# Design review: a nanobody against a Cytophaga four helix bundle protein

The target is a four helix bundle protein from Cytophaga: MMSSFLEIKHFNQTTVKYSVERFVVFLNDNNRTDLSERIDLLYKEVVQALYHAEIAKSNHEFRLNMLNASKQSKGLLNLIRFIKIYKIILVLEEDYKDFEELVNQIEQARRNIHKSARAFKSID

The starting nanobody, numbered sequentially rather than by an antibody scheme: QVQLVESGGGVVQPGRSLRLSCAASGSISSNATMGWYRQAPGKQRELVASIISSSGTANYADSVKGRFTISRDNSKNTMYLQMNSLKPEDTAVYYCYAVYIDFLPLYEFKVHQYWGQGTQVTVSS

All structures and mutation effects here are inferred from computational predictions, not measured.

## CDR2 and the CDR3 loop

The first candidate pairs I52L in CDR2 with F103L in CDR3. I52 rests on target I88, and F103 on target L35, R38 and L79. This variant is predicted to bind more strongly than the starting design and becomes the current lead. L52 adds target N30, L103 lies against target D34 and R38, and binder S54 and S55 gain hydrogen bonds to target N31 and N30. Better seating of CDR2 may explain the gain, though neither mutation is tested alone.

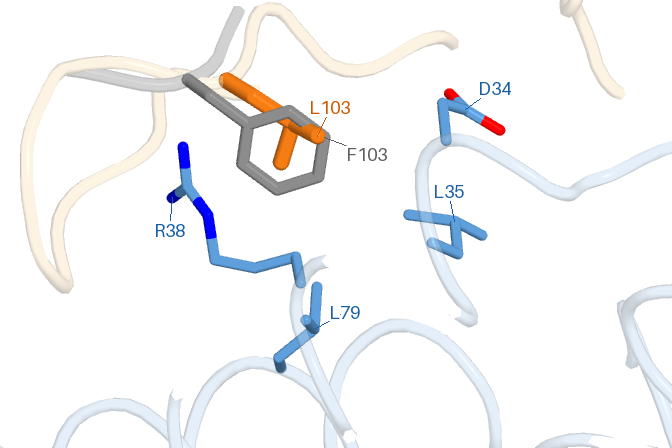
F103L, with the old side chain gray, the new one orange, and target D34, L35, R38 and L79 blue. Only one of the repeated predictions is pictured each time, with dashes for its possible hydrogen bonds; some don't hold up in repeat predictions, and the text doesn't count them.

Next come S54P and Y107L. S54 hydrogen-bonds to target N30 and N31, while Y107 touches target K71. Given these mutations, the binder is predicted to bind worse. L107 shifts to target R38, L41, L42 and E45, and binder L106 loses its backbone bond to R38. Proline, lacking both hydroxyl and backbone NH, keeps neither of serine's bonds, which probably contributes.

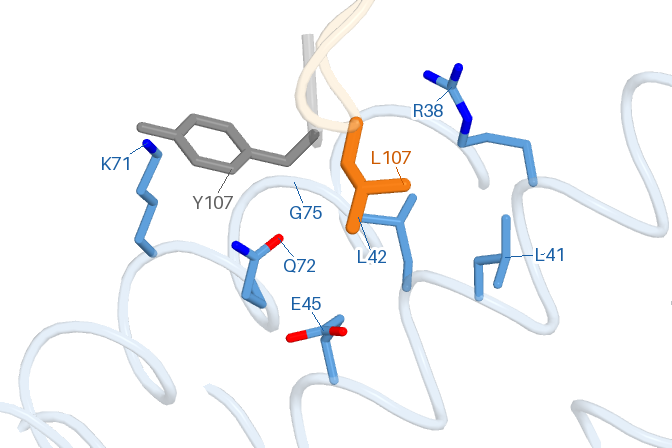
Y107L among target R38, L41, L42, E45 and K71.

V99A and I101G shorten side chains that meet target Y86 and L79, respectively. Together they sharply reduce predicted binding. No reliable pose emerges, plausibly because too little hydrophobic surface remains to cover this helix.

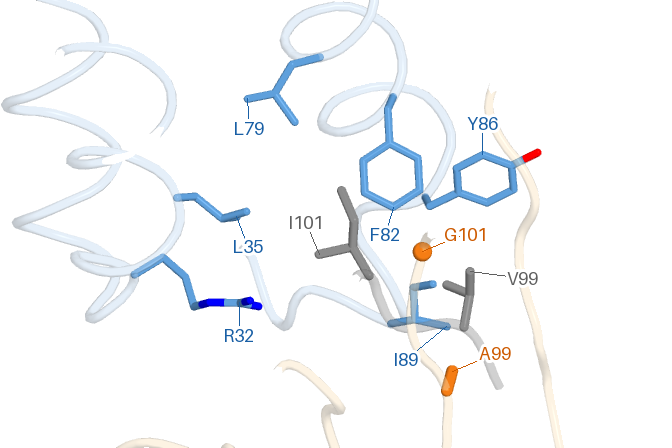
V99A and I101G near target L79, F82 and Y86.

S54T and F109L alter the serine bonded to target N30 and N31 and the ring lying on target N78, L79 and F82. I'd call the pair a heavy loser for predicted binding. The binder's placement becomes uncertain, suggesting that at least one site is sensitive even to conservative changes.

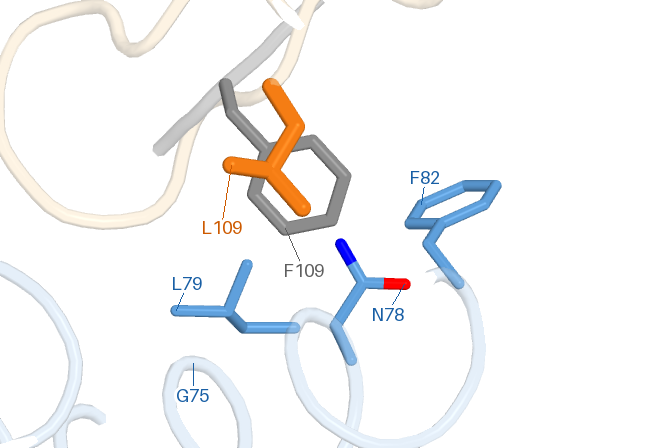
F109L beside target G75, N78, L79 and F82.

## The base and tip of CDR3

The next candidate combines M34L, Y97W and P105G. Y97 only grazes target Y86, and the other two make no steady target contact. Adding these mutations is expected to tighten binding, and all three pass into the current lead. W97 leans on target K87, G105 bonds through its backbone to target R38, and L34 makes no steady contact. Binder L106 gains target L41 and L42, and Y107 gains L42, although binder L104 loses its bond to R38. Glycine may let the loop settle while tryptophan covers lysine's aliphatic stem, but their contributions cannot be separated.

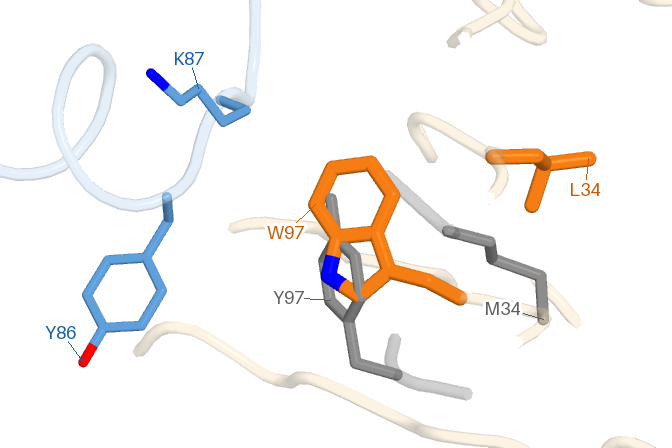
Y97W and M34L, shown with target Y86 and K87.

Y100L changes a residue without steady target contact, and L106I one that touches target L41 and L42 and bonds to R38. The pair is predicted to roughly match the current lead and is not kept. L100 remains unengaged, and I106 preserves leucine's contacts, probably because it offers similar hydrophobic bulk.

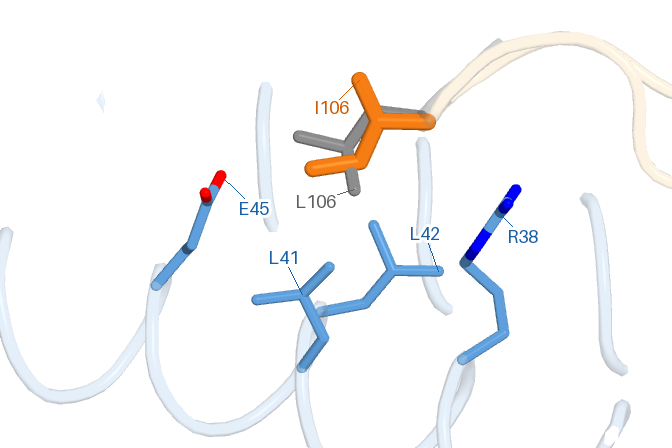
L106I beside target R38, L41, L42 and E45.

## The target loops and the helices beside them

T33I, S54F and V111K span all three CDRs. T33 hydrogen-bonds to the backbone of target I88, S54 engages target N30 through R32, and V111 sits on target F82 and Y86. Modelled binding is far weaker than in the current lead, with no dependable pose. Lost hydroxyls, crowding and a charge on an aromatic patch are all possible causes.

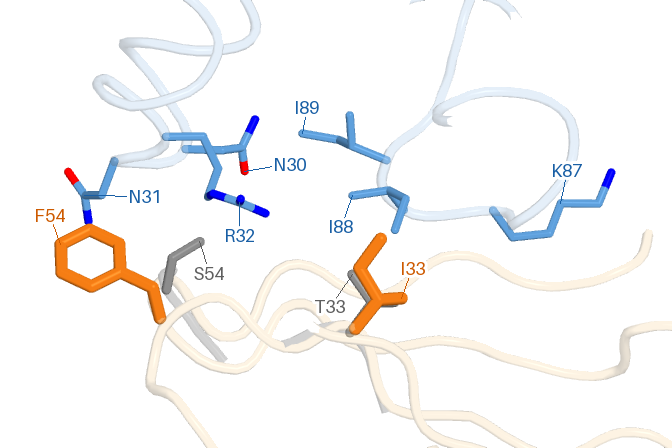
S54F and T33I laid onto the earlier pose, near target N30, N31, R32 and I88.

W97Y and L103F restore starting residues, alongside F109P. W97 contacts target K87, L103 target L35 and R38, and F109 the target patch around L79. With this set, the binder is expected to bind much worse, and it cannot be placed confidently. Since the starting design accommodates both restored residues, proline is the main suspect: it removes the aromatic ring and constrains the backbone.

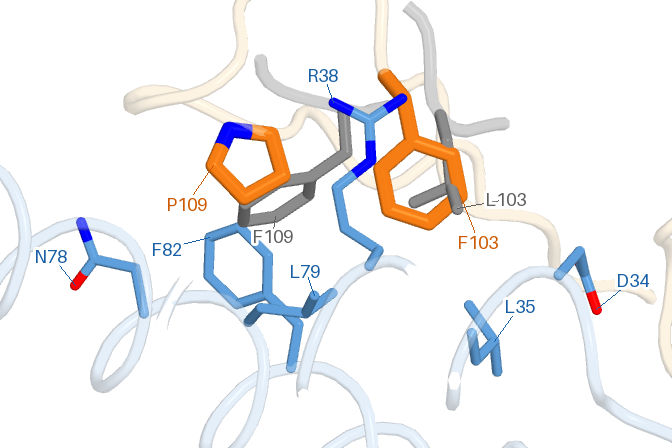
L103F and F109P with target L35, R38, N78, L79 and F82.

S55G, G105D and E108D follow. S55 hydrogen-bonds to target N30, while G105 bonds to target R38 and E108 brushes it. These mutations greatly reduce computed binding. D105 keeps the backbone bond but gains no salt bridge, G55 and D108 make no steady contact, and binder T33 releases target I88. A looser hold on both target loops may be responsible.

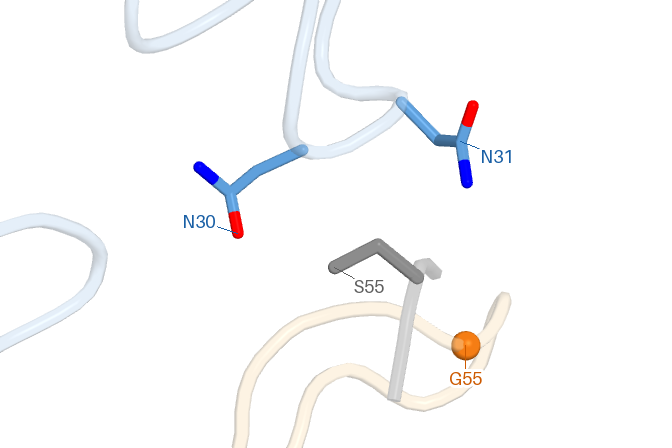
S55G beside target N30 and N31.

Another candidate carries T33I, Y100L and I101F. T33 and I101 both touch target I88, whereas Y100 has no steady partner. I'd call this one a predicted loser by a wide margin, and its pose is unresolved. Y100L appeared harmless earlier, so suspicion falls on the lost threonine hydroxyl or the bulkier residue 101.

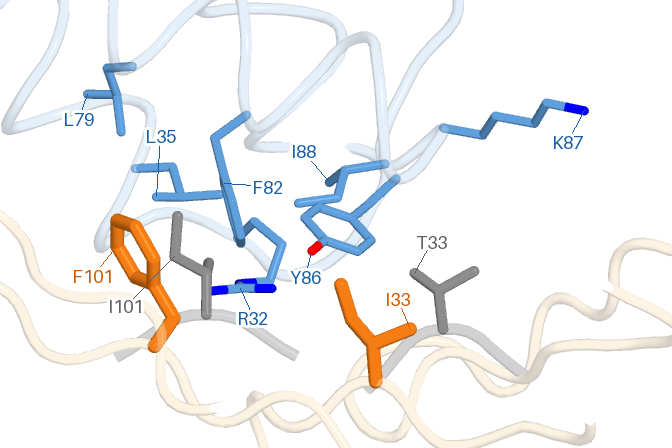
I101F and T33I near target L79, F82, Y86 and I88.

T57L and F109S replace a hydrogen-bond partner of target N30 and the ring spanning target N78, L79 and F82. Adding them is expected to make binding much weaker. L57 only skims N30 and S109 retains just F82, so polar and hydrophobic losses probably both count.

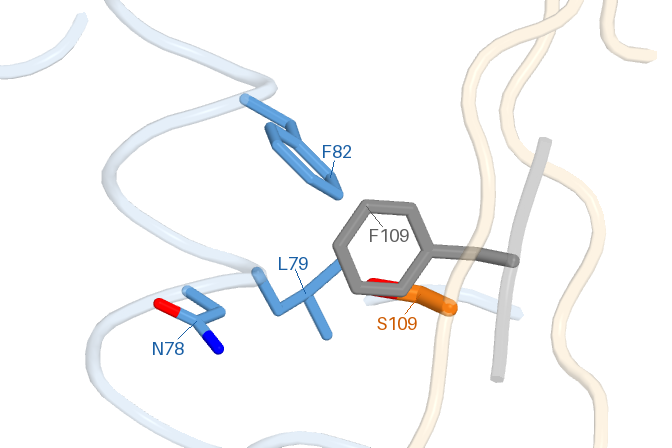
F109S facing target N78, L79 and F82.

W97T, L103M and L106D change the residues covering target K87, L35 and R38, and L41 and L42, respectively. The set falls far below the current lead in the predictions. Contacts with R38 survive, but these positions give up their other partners, and binder T33 leaves target I88. Threonine at 97 is probably too short, and aspartate poorly suited to a leucine surface.

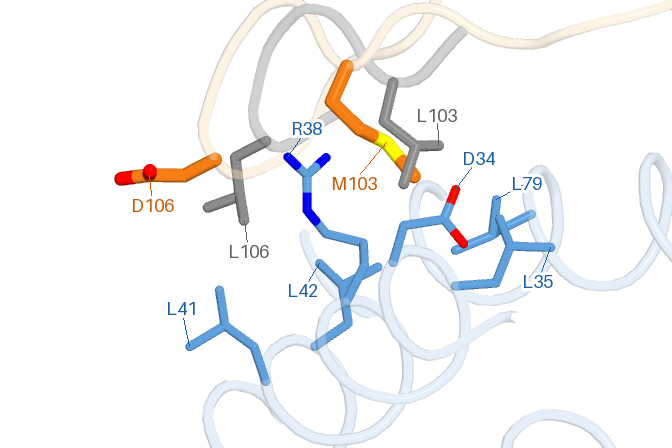
L103M and L106D along target L35, R38, L41 and L42.

## The polar patch and the CDR3 aromatics

N31Q is paired with V111W. Binder N31 hydrogen-bonds to target R32 and D34, and V111 rests on target F82 and Y86. This variant's predicted binding is far weaker than the current lead's. Q31 bonds to R32 but no longer to D34, W111 keeps only F82, and binder T33 loses target I88. The larger residues may displace the binder.

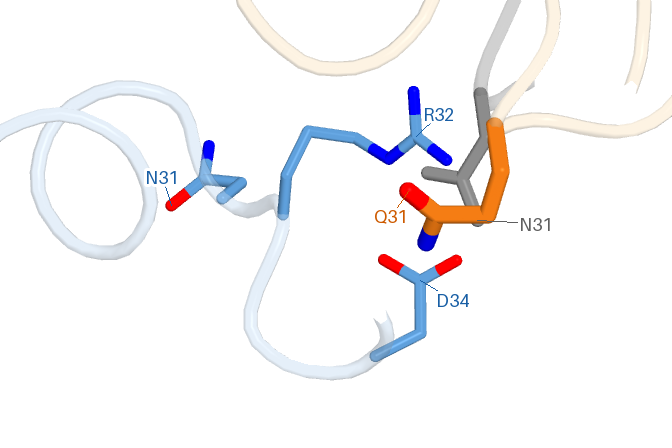
Binder N31Q beside target N31, R32 and D34.

L52I, T57I and Y107N come next. L52 touches target N30 and I89, T57 bonds to N30, and Y107 spreads over target L42, K71, Q72 and G75. So mutated, the binder is predicted to bind worse. I52 keeps its partners and adds target R32, but I57 loses the hydrogen bond and N107 makes only a bond to Q72, apparently a poor exchange for tyrosine's broad face.

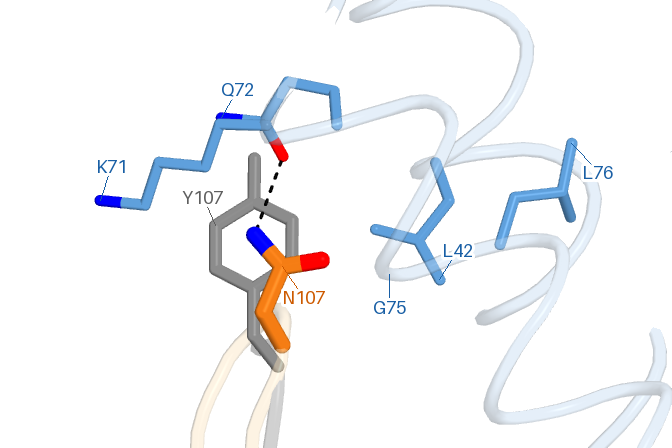
Y107N among target L42, K71, Q72 and G75.

Y100W enlarges a residue with no steady contact, while F109V shrinks the one on target N78, L79 and F82. The pair reduces modelled binding. W100 just reaches target I88, and V109 holds only F82, so lost packing is the likely cost. The contacts do not explain why this drop is milder than for the candidate containing F109L.

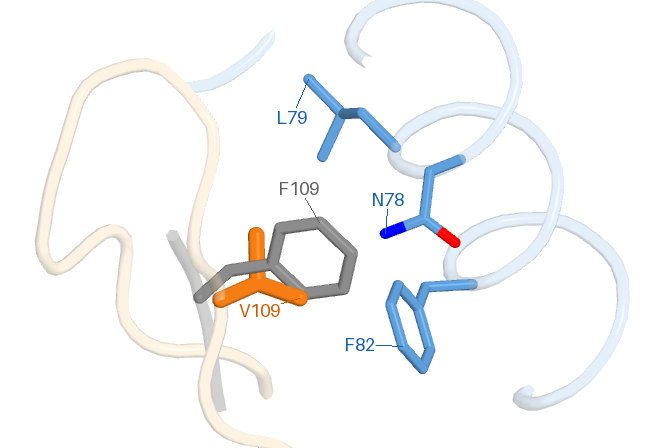
F109V facing target N78, L79 and F82.

N31R and L106A alter the asparagine bonded to target R32 and D34 and the leucine on target L41 and L42. I'd call this a major loss for predicted binding. R31 forms a salt bridge with D34 but sits close to the like-charged R32, and A106 reaches neither leucine. Repulsion and lost packing may outweigh the new ion pair.

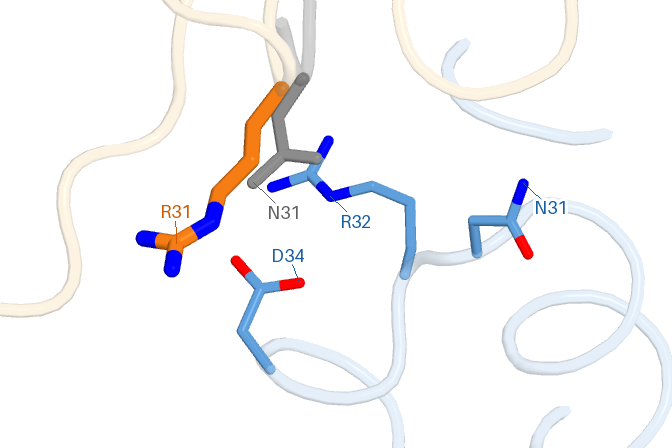
Binder N31R beside target N31, R32 and D34.

## The whole interface

The best design carries M34L, I52L, Y97W, F103L and P105G. It is predicted to bind far better than the start, with a confidently modelled interface.

Its sequence is: QVQLVESGGGVVQPGRSLRLSCAASGSISSNATLGWYRQAPGKQRELVASILSSSGTANYADSVKGRFTISRDNSKNTMYLQMNSLKPEDTAVYYCWAVYIDLLGLYEFKVHQYWGQGTQVTVSS

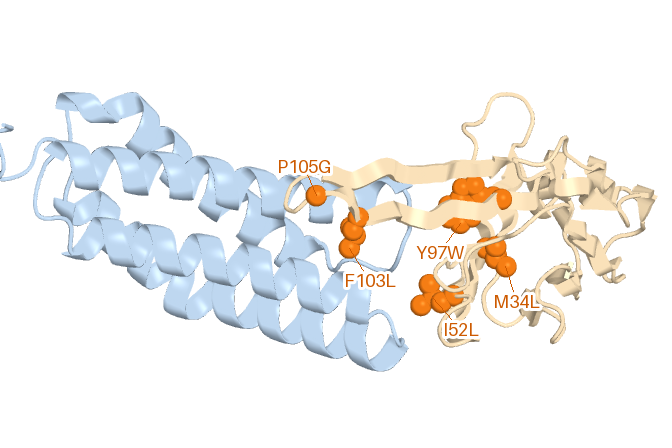
The final complex, with the target pale blue, the binder pale orange and the mutated side chains as orange spheres.

The predictions favor compact polar residues against the target stretch from N30 to D34: binder N31, S54, S55 and T57 supply hydrogen bonds, with L52 packing alongside. At the other target loop, they favor binder T33 bonding to the I88 backbone, V99 and I101 against that same residue, and W97 on target K87.

Along the helices, they favor hydrophobic coverage: binder L103 on target L35 and R38, leucine or isoleucine at 106 on target L41 and L42, Y107 around target K71, F109 across target N78, L79 and F82, and V111 on target F82 and Y86. Target R38 takes its hydrogen bonds from the binder backbone at G105 and L106.

The predictions disfavor removing the CDR1 and CDR2 hydroxyls, shrinking the hydrophobic contacts at 99, 101, 106, 107 and 109, and adding charge at 31, 105, 106 or 111. Every candidate changes several residues, so these preferences remain inferences. Keeping F109 and S54 is among the best supported, since every candidate replacing either is predicted to bind worse.